# Mutating a minibinder against a phage tail terminator protein

The target is a phage tail terminator family protein from Eubacteriales, or possibly one domain of it. Its binding site consists of strands and adjoining loops, mixing nonpolar patches with charged side chains and exposed backbone.

Target sequence: MTTSAQILEQLNRLLADAHGECFFYIGRCPAQFQRPCFLIEFISEEQQPATRVSVKKTSQFAVTYYGTLDDYAASDTEELLAVQDQMQSLFASGYLRLQDRALPVQLGKGERGEDWVKLDLTFDYFDDRPLPKDGGGPAEKMQEIHTNLSY

Starting minibinder, 85 residues: NKLKKMLKESMKKIKEMMDYEDEGSFKEIADFLMNEFDEVAEKNGGSPEGTLKDLIRRLEEREDFDENVKLYFKQMLFEIIVRLQ

Predicted structure:
Amino acid sequence: MTTSAQILEQLNRLLADAHGECFFYIGRCPAQFQRPCFLIEFISEEQQPATRVSVKKTSQFAVTYYGTLDDYAASDTEELLAVQDQMQSLFASGYLRLQDRALPVQLGKGERGEDWVKLDLTFDYFDDRPLPKDGGGPAEKMQEIHTNLSY
Amino acid sequence: NKLKKMLKESMKKIKEMMDYEDEGSFKEIADFLMNEFDEVAEKNGGSPEGTLKDLIRRLEEREDFDENVKLYFKQMLFEIIVRLQ
Repeated sequence: MTTSAQILEQLNRLLADAHGECFFYIGRCPAQFQRPCFLIEFISEEQQPATRVSVKKTSQFAVTYYGTLDDYAASDTEELLAVQDQMQSLFASGYLRLQDRALPVQLGKGERGEDWVKLDLTFDYFDDRPLPKDGGGPAEKMQEIHTNLSY
Repeated sequence: NKLKKMLKESMKKIKEMMDYEDEGSFKEIADFLMNEFDEVAEKNGGSPEGTLKDLIRRLEEREDFDENVKLYFKQMLFEIIVRLQ
């Protein structure tokens, strides 16, 4: 079973390993936050039945980088673009590794301000559905149909 | 041919999880991947990761496949890549 909290922890670890010089905030920045930094936000979680034994999970996150400020309260454009490229590159494989799992990831809308860049992340993946408590387990194996797959 | 065997084993596990209404879509995608396998593996010089990445790309290009079953196979292919690391 995979949780959005585990995804959040892995995102934090992955970004911190790549950007050890930055500060990291989860959920929100305090009023006097340190720069440069990353803010990692959990946006939403949805679960839908997929099969009798599985669920489809959709978890959405946003990662914002706040750059170092110049005299005009803006960040260097090259700094922001470099970090944006680095964030995208962390997910260039198309998945996030979580232990022995691979969670497909879609990179969403990129946004930029004068002192920040933001990347939306959507994880769509399948996970096991909890079995019924009273041993009313599925009888699908007893209804097995001939498979046409070669083994 | 170790990779082809791993792929078949993983697809068998997905088959056991499928509901009856998904069985046709599962078979369609499983057949597609097995039919593409030898060409893709040859083009990648037998590289397991390269082969799996190309299979994922070809799978993504098939917009006619059921999106949920396709996602099952895509996740499976990524998880094989993780196991090989």

Every structure and binding change described here is a computational prediction rather than a measurement.

The binder's fourth helix supplies most of the starting interface, through Asn68, Leu71, Tyr72, Gln75, Phe78, Glu79 and Val82, with Gln85 just beyond it. Binder Met17 and Asp19 meet the target from Thr51 to Val53. Each trial mutates the running best, initially this design, and is compared with it.

## Trial 1: K12Y and E16A

Does the K12Y, E16A variant hold the target more tightly?

Prediction: Seemingly not; its grip stays similar. Neither first-helix position had a steady contact. Now Tyr12 rests against target Leu149 and Ala16 grazes target Met142, without evident benefit. The starting design stays.

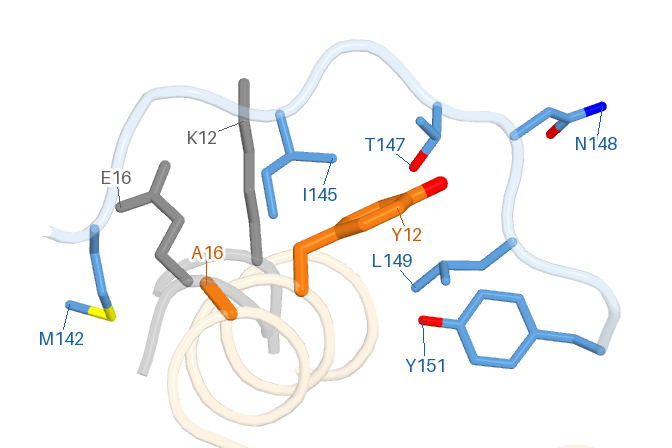
K12Y and E16A near target Met142 and Leu149, with old side chains gray, new ones orange and target residues blue. Throughout, dashed lines are the polar contacts of just the one model drawn; the text counts only contacts that most of the models share.

## Trial 2: K53H

Before I order the K53H variant, does it bind better or worse than the running best?

Prediction: Neither, it's about the same. In the third helix, histidine reaches target Ser93, where lysine had no lasting contact. Touching this small polar residue appears to add little, and the mutation is dropped.

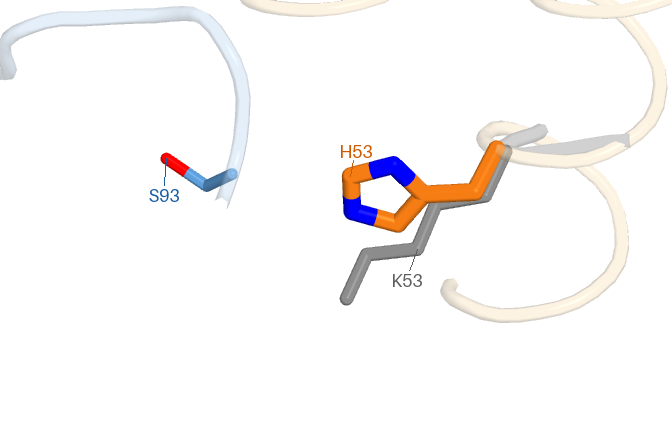
K53H beside target Ser93.

## Trial 3: L71A and E79A

Briefly: L71A plus E79A, and binding?

Prediction: They impair it greatly. Binder Leu71 lay against target Pro104, Asp124 and Phe126, while Glu79 formed a salt bridge with target Arg101 and a hydrogen bond to the backbone of target Ala102. Alanines remove both nonpolar bulk and charge. The variant cannot be placed reliably, and this trial alone cannot divide the blame.

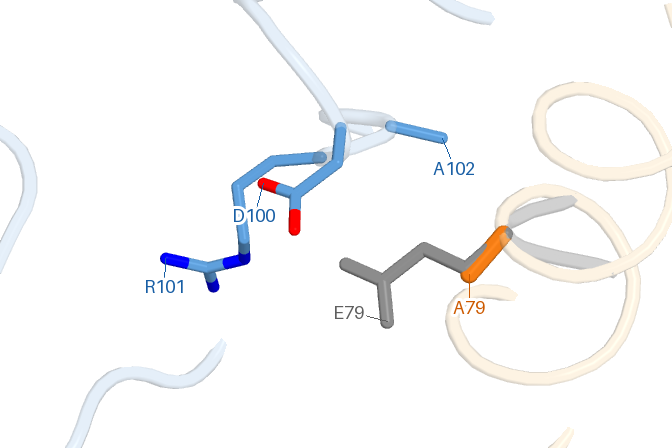
E79A near target Asp100, Arg101 and Ala102, with the variant laid onto the earlier design's pose.

## Trial 4: L71I

Does L71I tighten the binder's hold?

Prediction: Seemingly not; its grip loosens. Isoleucine keeps target Asp124 and Phe126 but loses Pro104. It matches leucine in size yet branches closer to the backbone, suggesting that shape matters here as well as hydrophobicity.

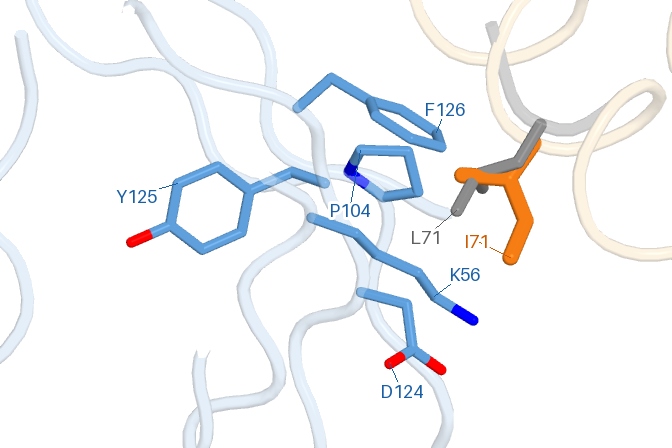
L71I with target Pro104, Asp124 and Phe126.

## Trial 5: E79A

If I order E79A alone, should I expect better or worse binding?

Prediction: Worse; binding drops. The salt bridge to target Arg101 and the hydrogen bond to target Ala102 disappear, leaving only a faint touch on Ala102, and the binder shifts. Glutamate probably anchors the helix by pairing with a positive side chain and the backbone together.

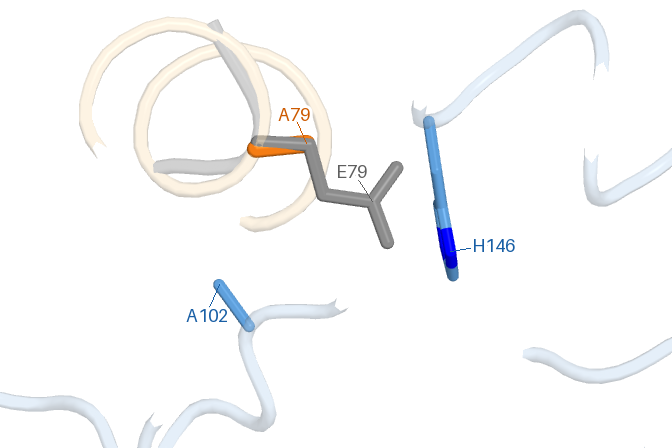
E79A near target Ala102 and His146, with the old binder laid onto the new pose.

## Trial 6: D22Y

In short, what does D22Y do to binding?

Prediction: No real effect. In the second helix, aspartate brushed target Thr51, and tyrosine instead brushes target Ala50. Binder Met17 also loses its backbone hydrogen bond to target Thr51. The larger ring finds little to rest on, and the starting design remains the running best.

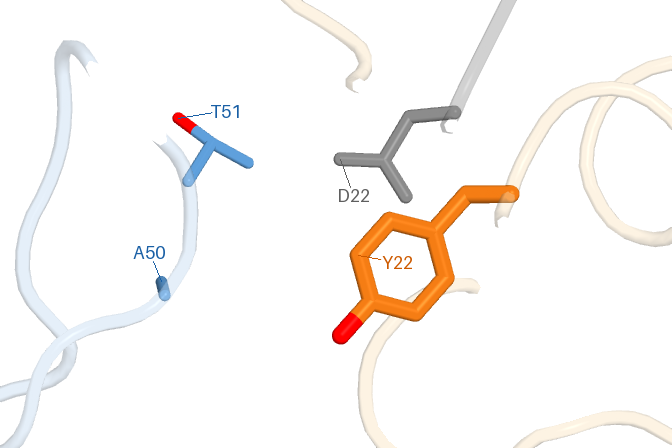
D22Y beside target Ala50 and Thr51.

## Trial 7: E16D and L71N

Does the E16D, L71N variant hold on more tightly?

Prediction: Seemingly not; its grip loosens sharply. Binder position 16, previously free, now grazes target Arg52, while Asn71 retains only a trace of contact with target Phe126. The binder shifts, and its Met17 loses the bond to target Thr51. A polar amide likely suits leucine's nonpolar patch poorly, though neither mutation is tested alone.

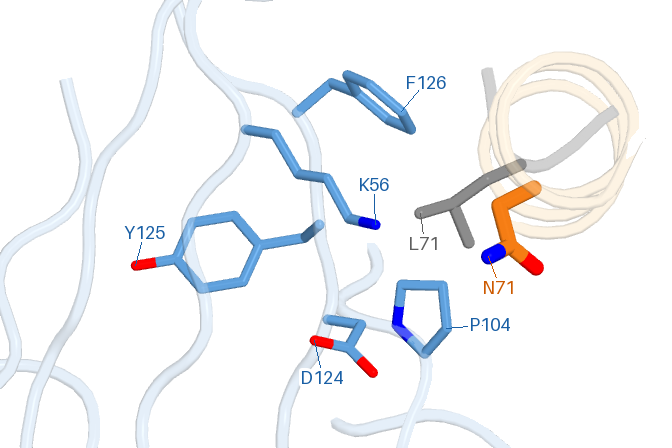
L71N with target Pro104, Asp124 and Phe126.

## Trial 8: M17R

I'm considering ordering M17R. Does it bind better or worse than the running best?

Prediction: Better; binding improves. Like methionine, this first-helix arginine lies against target Val53 and makes a backbone hydrogen bond to target Thr51. It adds a hydrogen bond to the Val53 backbone and a salt bridge with target Asp128. Its long stem seems to preserve the packing while its charged tip finds new partners. M17R is carried forward.

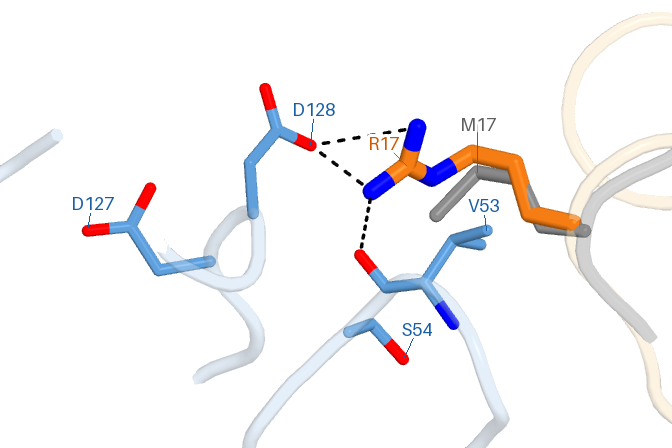
M17R with target Val53, Ser54 and Asp128.

## Trial 9: Q75M and V82N

Briefly: Q75M with V82N, and binding?

Prediction: They impair it severely. Met75 keeps glutamine's contacts with target Pro104 and Tyr125 and touches target Phe126, but loses the hydrogen bond to that residue's backbone. Asn82 keeps valine's contacts with target Tyr95 and Arg97, bonding to the latter, but leaves target Asp100. Binder Glu79 also loses its bond to target Ala102. The lost backbone bonds may outweigh the gains, although either mutation could be responsible.

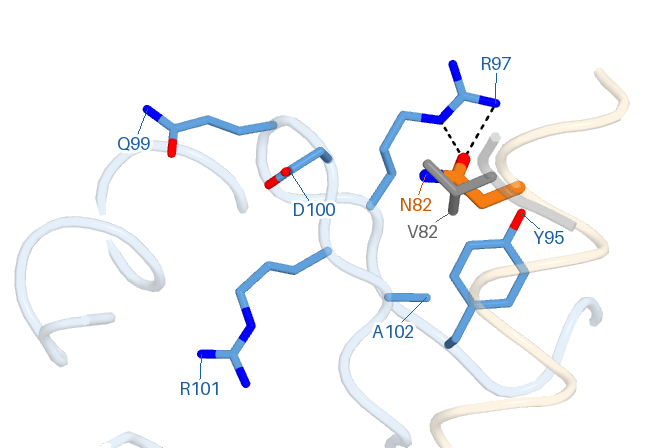
V82N among target Tyr95, Arg97 and Asp100.

## Trial 10: L71Y

Does L71Y give a firmer hold?

Prediction: Seemingly not; its grip becomes much looser. Tyrosine keeps target Asp124 and Phe126 but misses Pro104, and binder Asn68 loses its hydrogen bond to target Lys56. New packing elsewhere, including binder Ile81 against target Tyr95, does not compensate. The ring is probably too bulky for leucine's place.

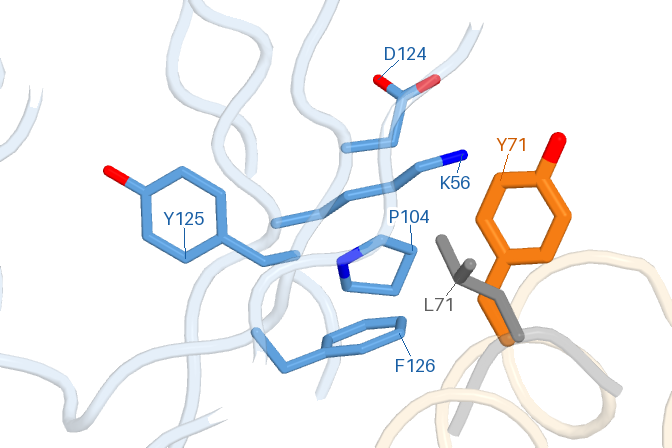
L71Y with target Lys56, Pro104, Asp124 and Phe126.

## Trial 11: D22M and Y72M

Suppose I order D22M with Y72M. Is binding better or worse?

Prediction: Better; binding improves. Met22 settles against target Thr51, which aspartate only skimmed. Met72 gives up tyrosine's hydrogen bond to target Ser54 but stays against target Phe126. Flexible nonpolar chains may fit these surfaces more comfortably, though neither mutation can be credited separately. Both join M17R in the running best.

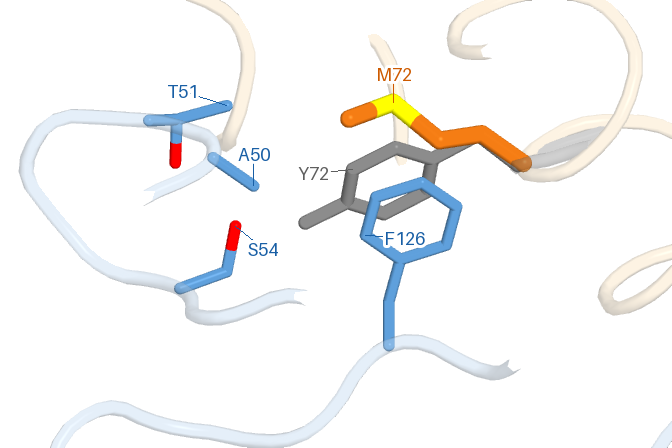
Y72M with target Thr51, Ser54 and Phe126.

## Trial 12: D19E and Q85F

In brief, how do D19E and Q85F affect binding?

Prediction: They impair it. In its loop, Glu19 reproduces aspartate's contact with target Thr51 and hydrogen bond to the backbone of target Arg52. At the binder's end, Phe85 trades glutamine's hydrogen bonds to target Tyr95 and Arg97 for a glancing touch on Arg97. That trade is the likelier cause, but it is not isolated.

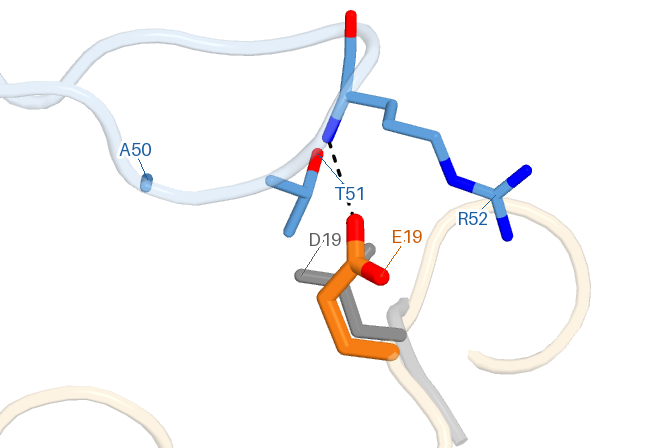
D19E beside target Ala50, Thr51 and Arg52.

## Trial 13: E79T and V82R

Does the E79T, V82R variant grip the target more tightly?

Prediction: Seemingly not; its hold weakens greatly. Thr79 loses glutamate's salt bridge and hydrogen bond, scarcely reaching target Ala102. Arg82 spreads further than valine, bonding to the backbones of target Gln99 and Arg101, but brings positive charge close to target Arg97. Both the missing anchor and repulsion may contribute.

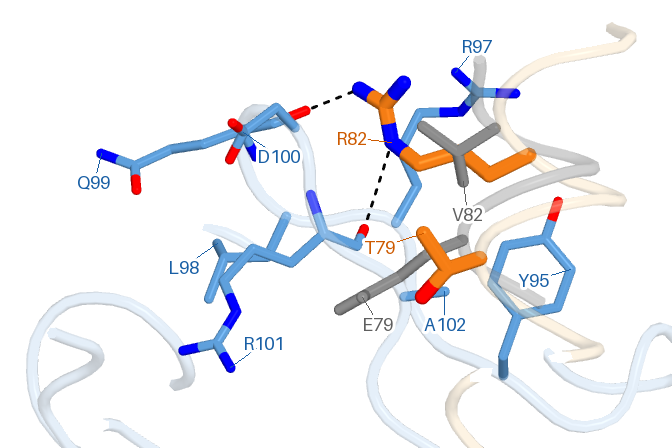
V82R and E79T with target Arg97, Gln99, Arg101 and Ala102.

## Trial 14: Q75D and F78Y

I'm weighing an order of Q75D with F78Y. Does it bind better or worse?

Prediction: Far worse; binding drops steeply. Binder Gln75 bonded to the backbone of target Phe126, and binder Phe78 covered target Gly94, Tyr95 and Pro104. A shorter, charged side chain and an added hydroxyl could be costly to bury, but no dependable pose emerges to show what happens.

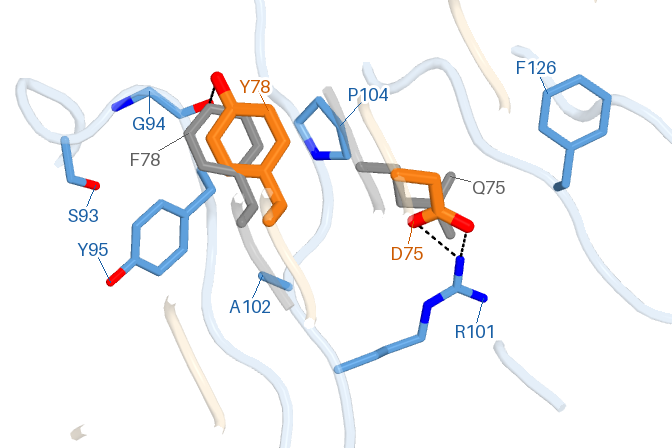
F78Y and Q75D with target Gly94, Tyr95, Pro104 and Phe126.

## Trial 15: N35D

Briefly: N35D and binding?

Prediction: Essentially no effect. Neither asparagine nor aspartate at this second-helix position makes steady contact with the target, so the added charge is presumably too remote to matter. The mutation is not kept.

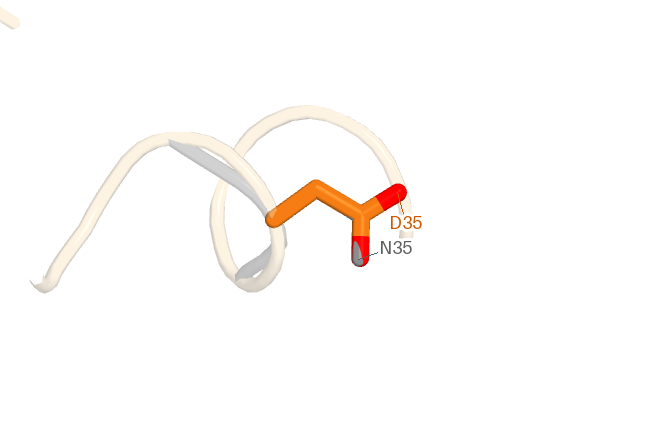
N35D, with the old binder laid onto the new pose and no target residue close enough to draw.

## Trial 16: I81V and V82F

Do I81V and V82F tighten the hold?

Prediction: Seemingly not; the grip loosens. Binder position 81 only brushes target Tyr95 either way. Phe82 adds target Arg101 and Ala102 to valine's contacts, but binder Gln85 loses its hydrogen bonds to target Tyr95 and Arg97. The ring may crowd out that glutamine, though I81V could also contribute.

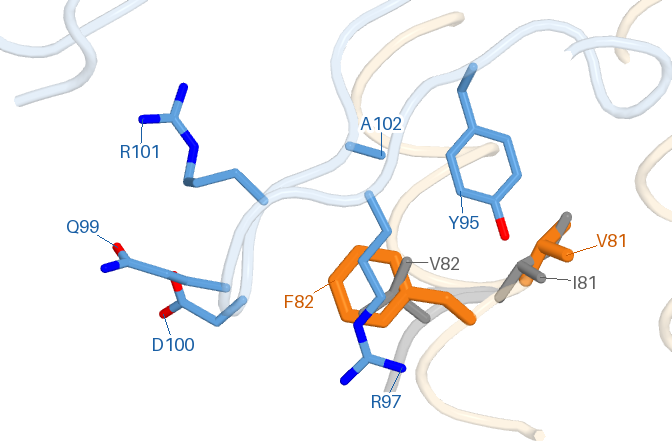
V82F and I81V with target Tyr95, Arg97, Arg101 and Ala102.

## Trial 17: F78Y and E79D

Would ordering F78Y with E79D get me better or worse binding?

Prediction: Much worse; binding falls sharply. Tyr78 keeps phenylalanine's partners. Asp79 still bonds to the backbone of target Ala102 but loses the salt bridge with target Arg101, and binder Leu71 slips off target Pro104. Negative charge seems insufficient without glutamate's reach, although the new hydroxyl may share the blame.

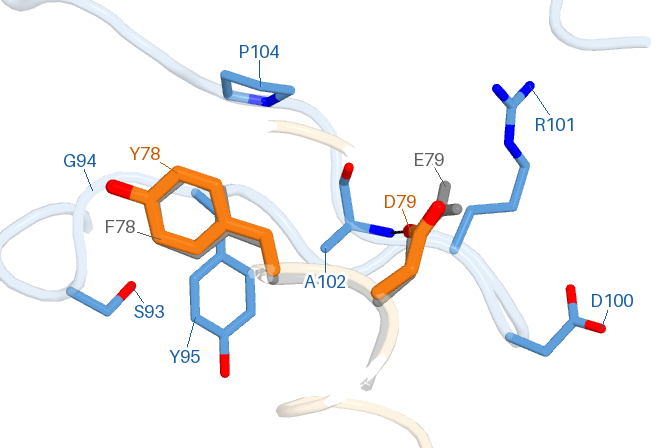
F78Y and E79D with target Tyr95, Arg101, Ala102 and Pro104.

## Trial 18: L71M

What does L71M do to binding?

Prediction: Impairs it. Methionine retains target Asp124 and Phe126 but exchanges Pro104 for Lys56. As with isoleucine, nonpolar character alone appears unable to replace leucine's fit against the proline.

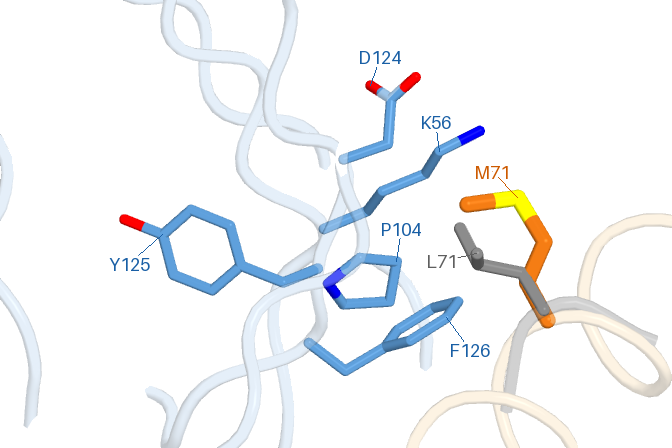
L71M with target Lys56, Pro104, Asp124 and Phe126.

## Trial 19: L71Y and E79K

Does the L71Y, E79K variant hold on more tightly?

Prediction: Seemingly not; its grip loosens drastically. With no trustworthy pose, the new contacts are unknown. Tyrosine alone already disrupted leucine's packing, and lysine would put a positive charge where glutamate paired with target Arg101, plausibly turning attraction into repulsion.

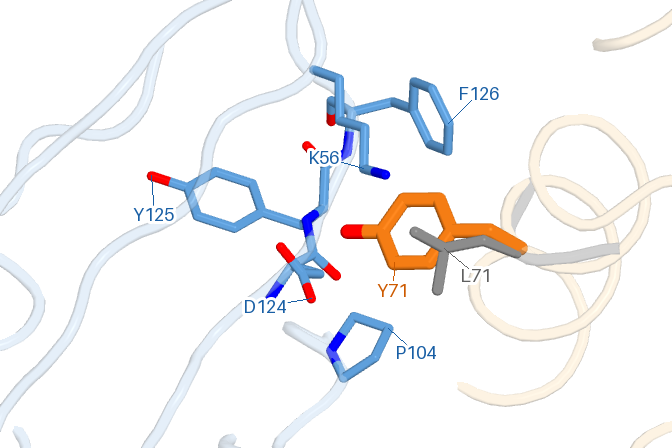
L71Y near target Pro104, Asp124 and Phe126, with the variant laid onto the earlier design's pose.

## Which design comes out best?

The overall best carries M17R, D22M and Y72M. It is predicted to bind better than the start, with a confidently modelled interface.

Final sequence: NKLKKMLKESMKKIKERMDYEMEGSFKEIADFLMNEFDEVAEKNGGSPEGTLKDLIRRLEEREDFDENVKLMFKQMLFEIIVRLQ

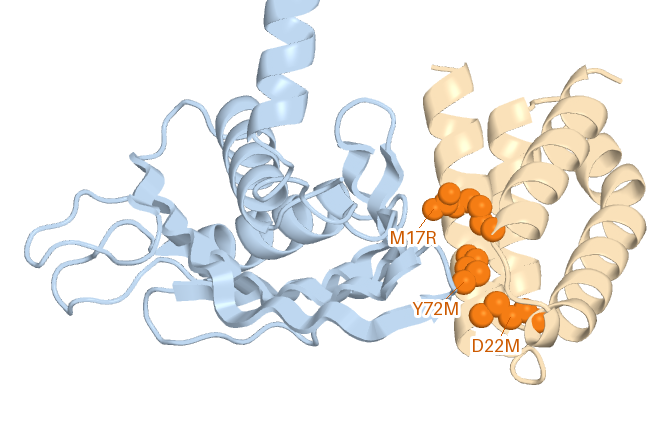
The whole final complex, target pale blue and binder pale orange, with side chains that differ from the start as orange spheres.

## What does this target want from a binder?

The predictions favor a fourth helix anchored by Leu71 and Glu79. Leucine fits against target Pro104, Asp124 and Phe126, and every replacement that can be placed loses the proline. Glutamate has the charge and length to engage both target Arg101 and the Ala102 backbone. Paired mutations also suggest keeping the binder's hydrogen-bonding Gln75 and Gln85, aromatic Phe78 and compact Val82.

Around that core, the predictions favor arginine at binder position 17, reaching target Asp128, and methionines together at 22 and 72, against target Thr51 and Phe126. They discourage reshaping Leu71, shortening Glu79 or reversing its charge and, more tentatively, placing bulky or polar side chains at binder position 82. Extra contacts alone promise little, especially when they come at the expense of the fourth helix's existing fit.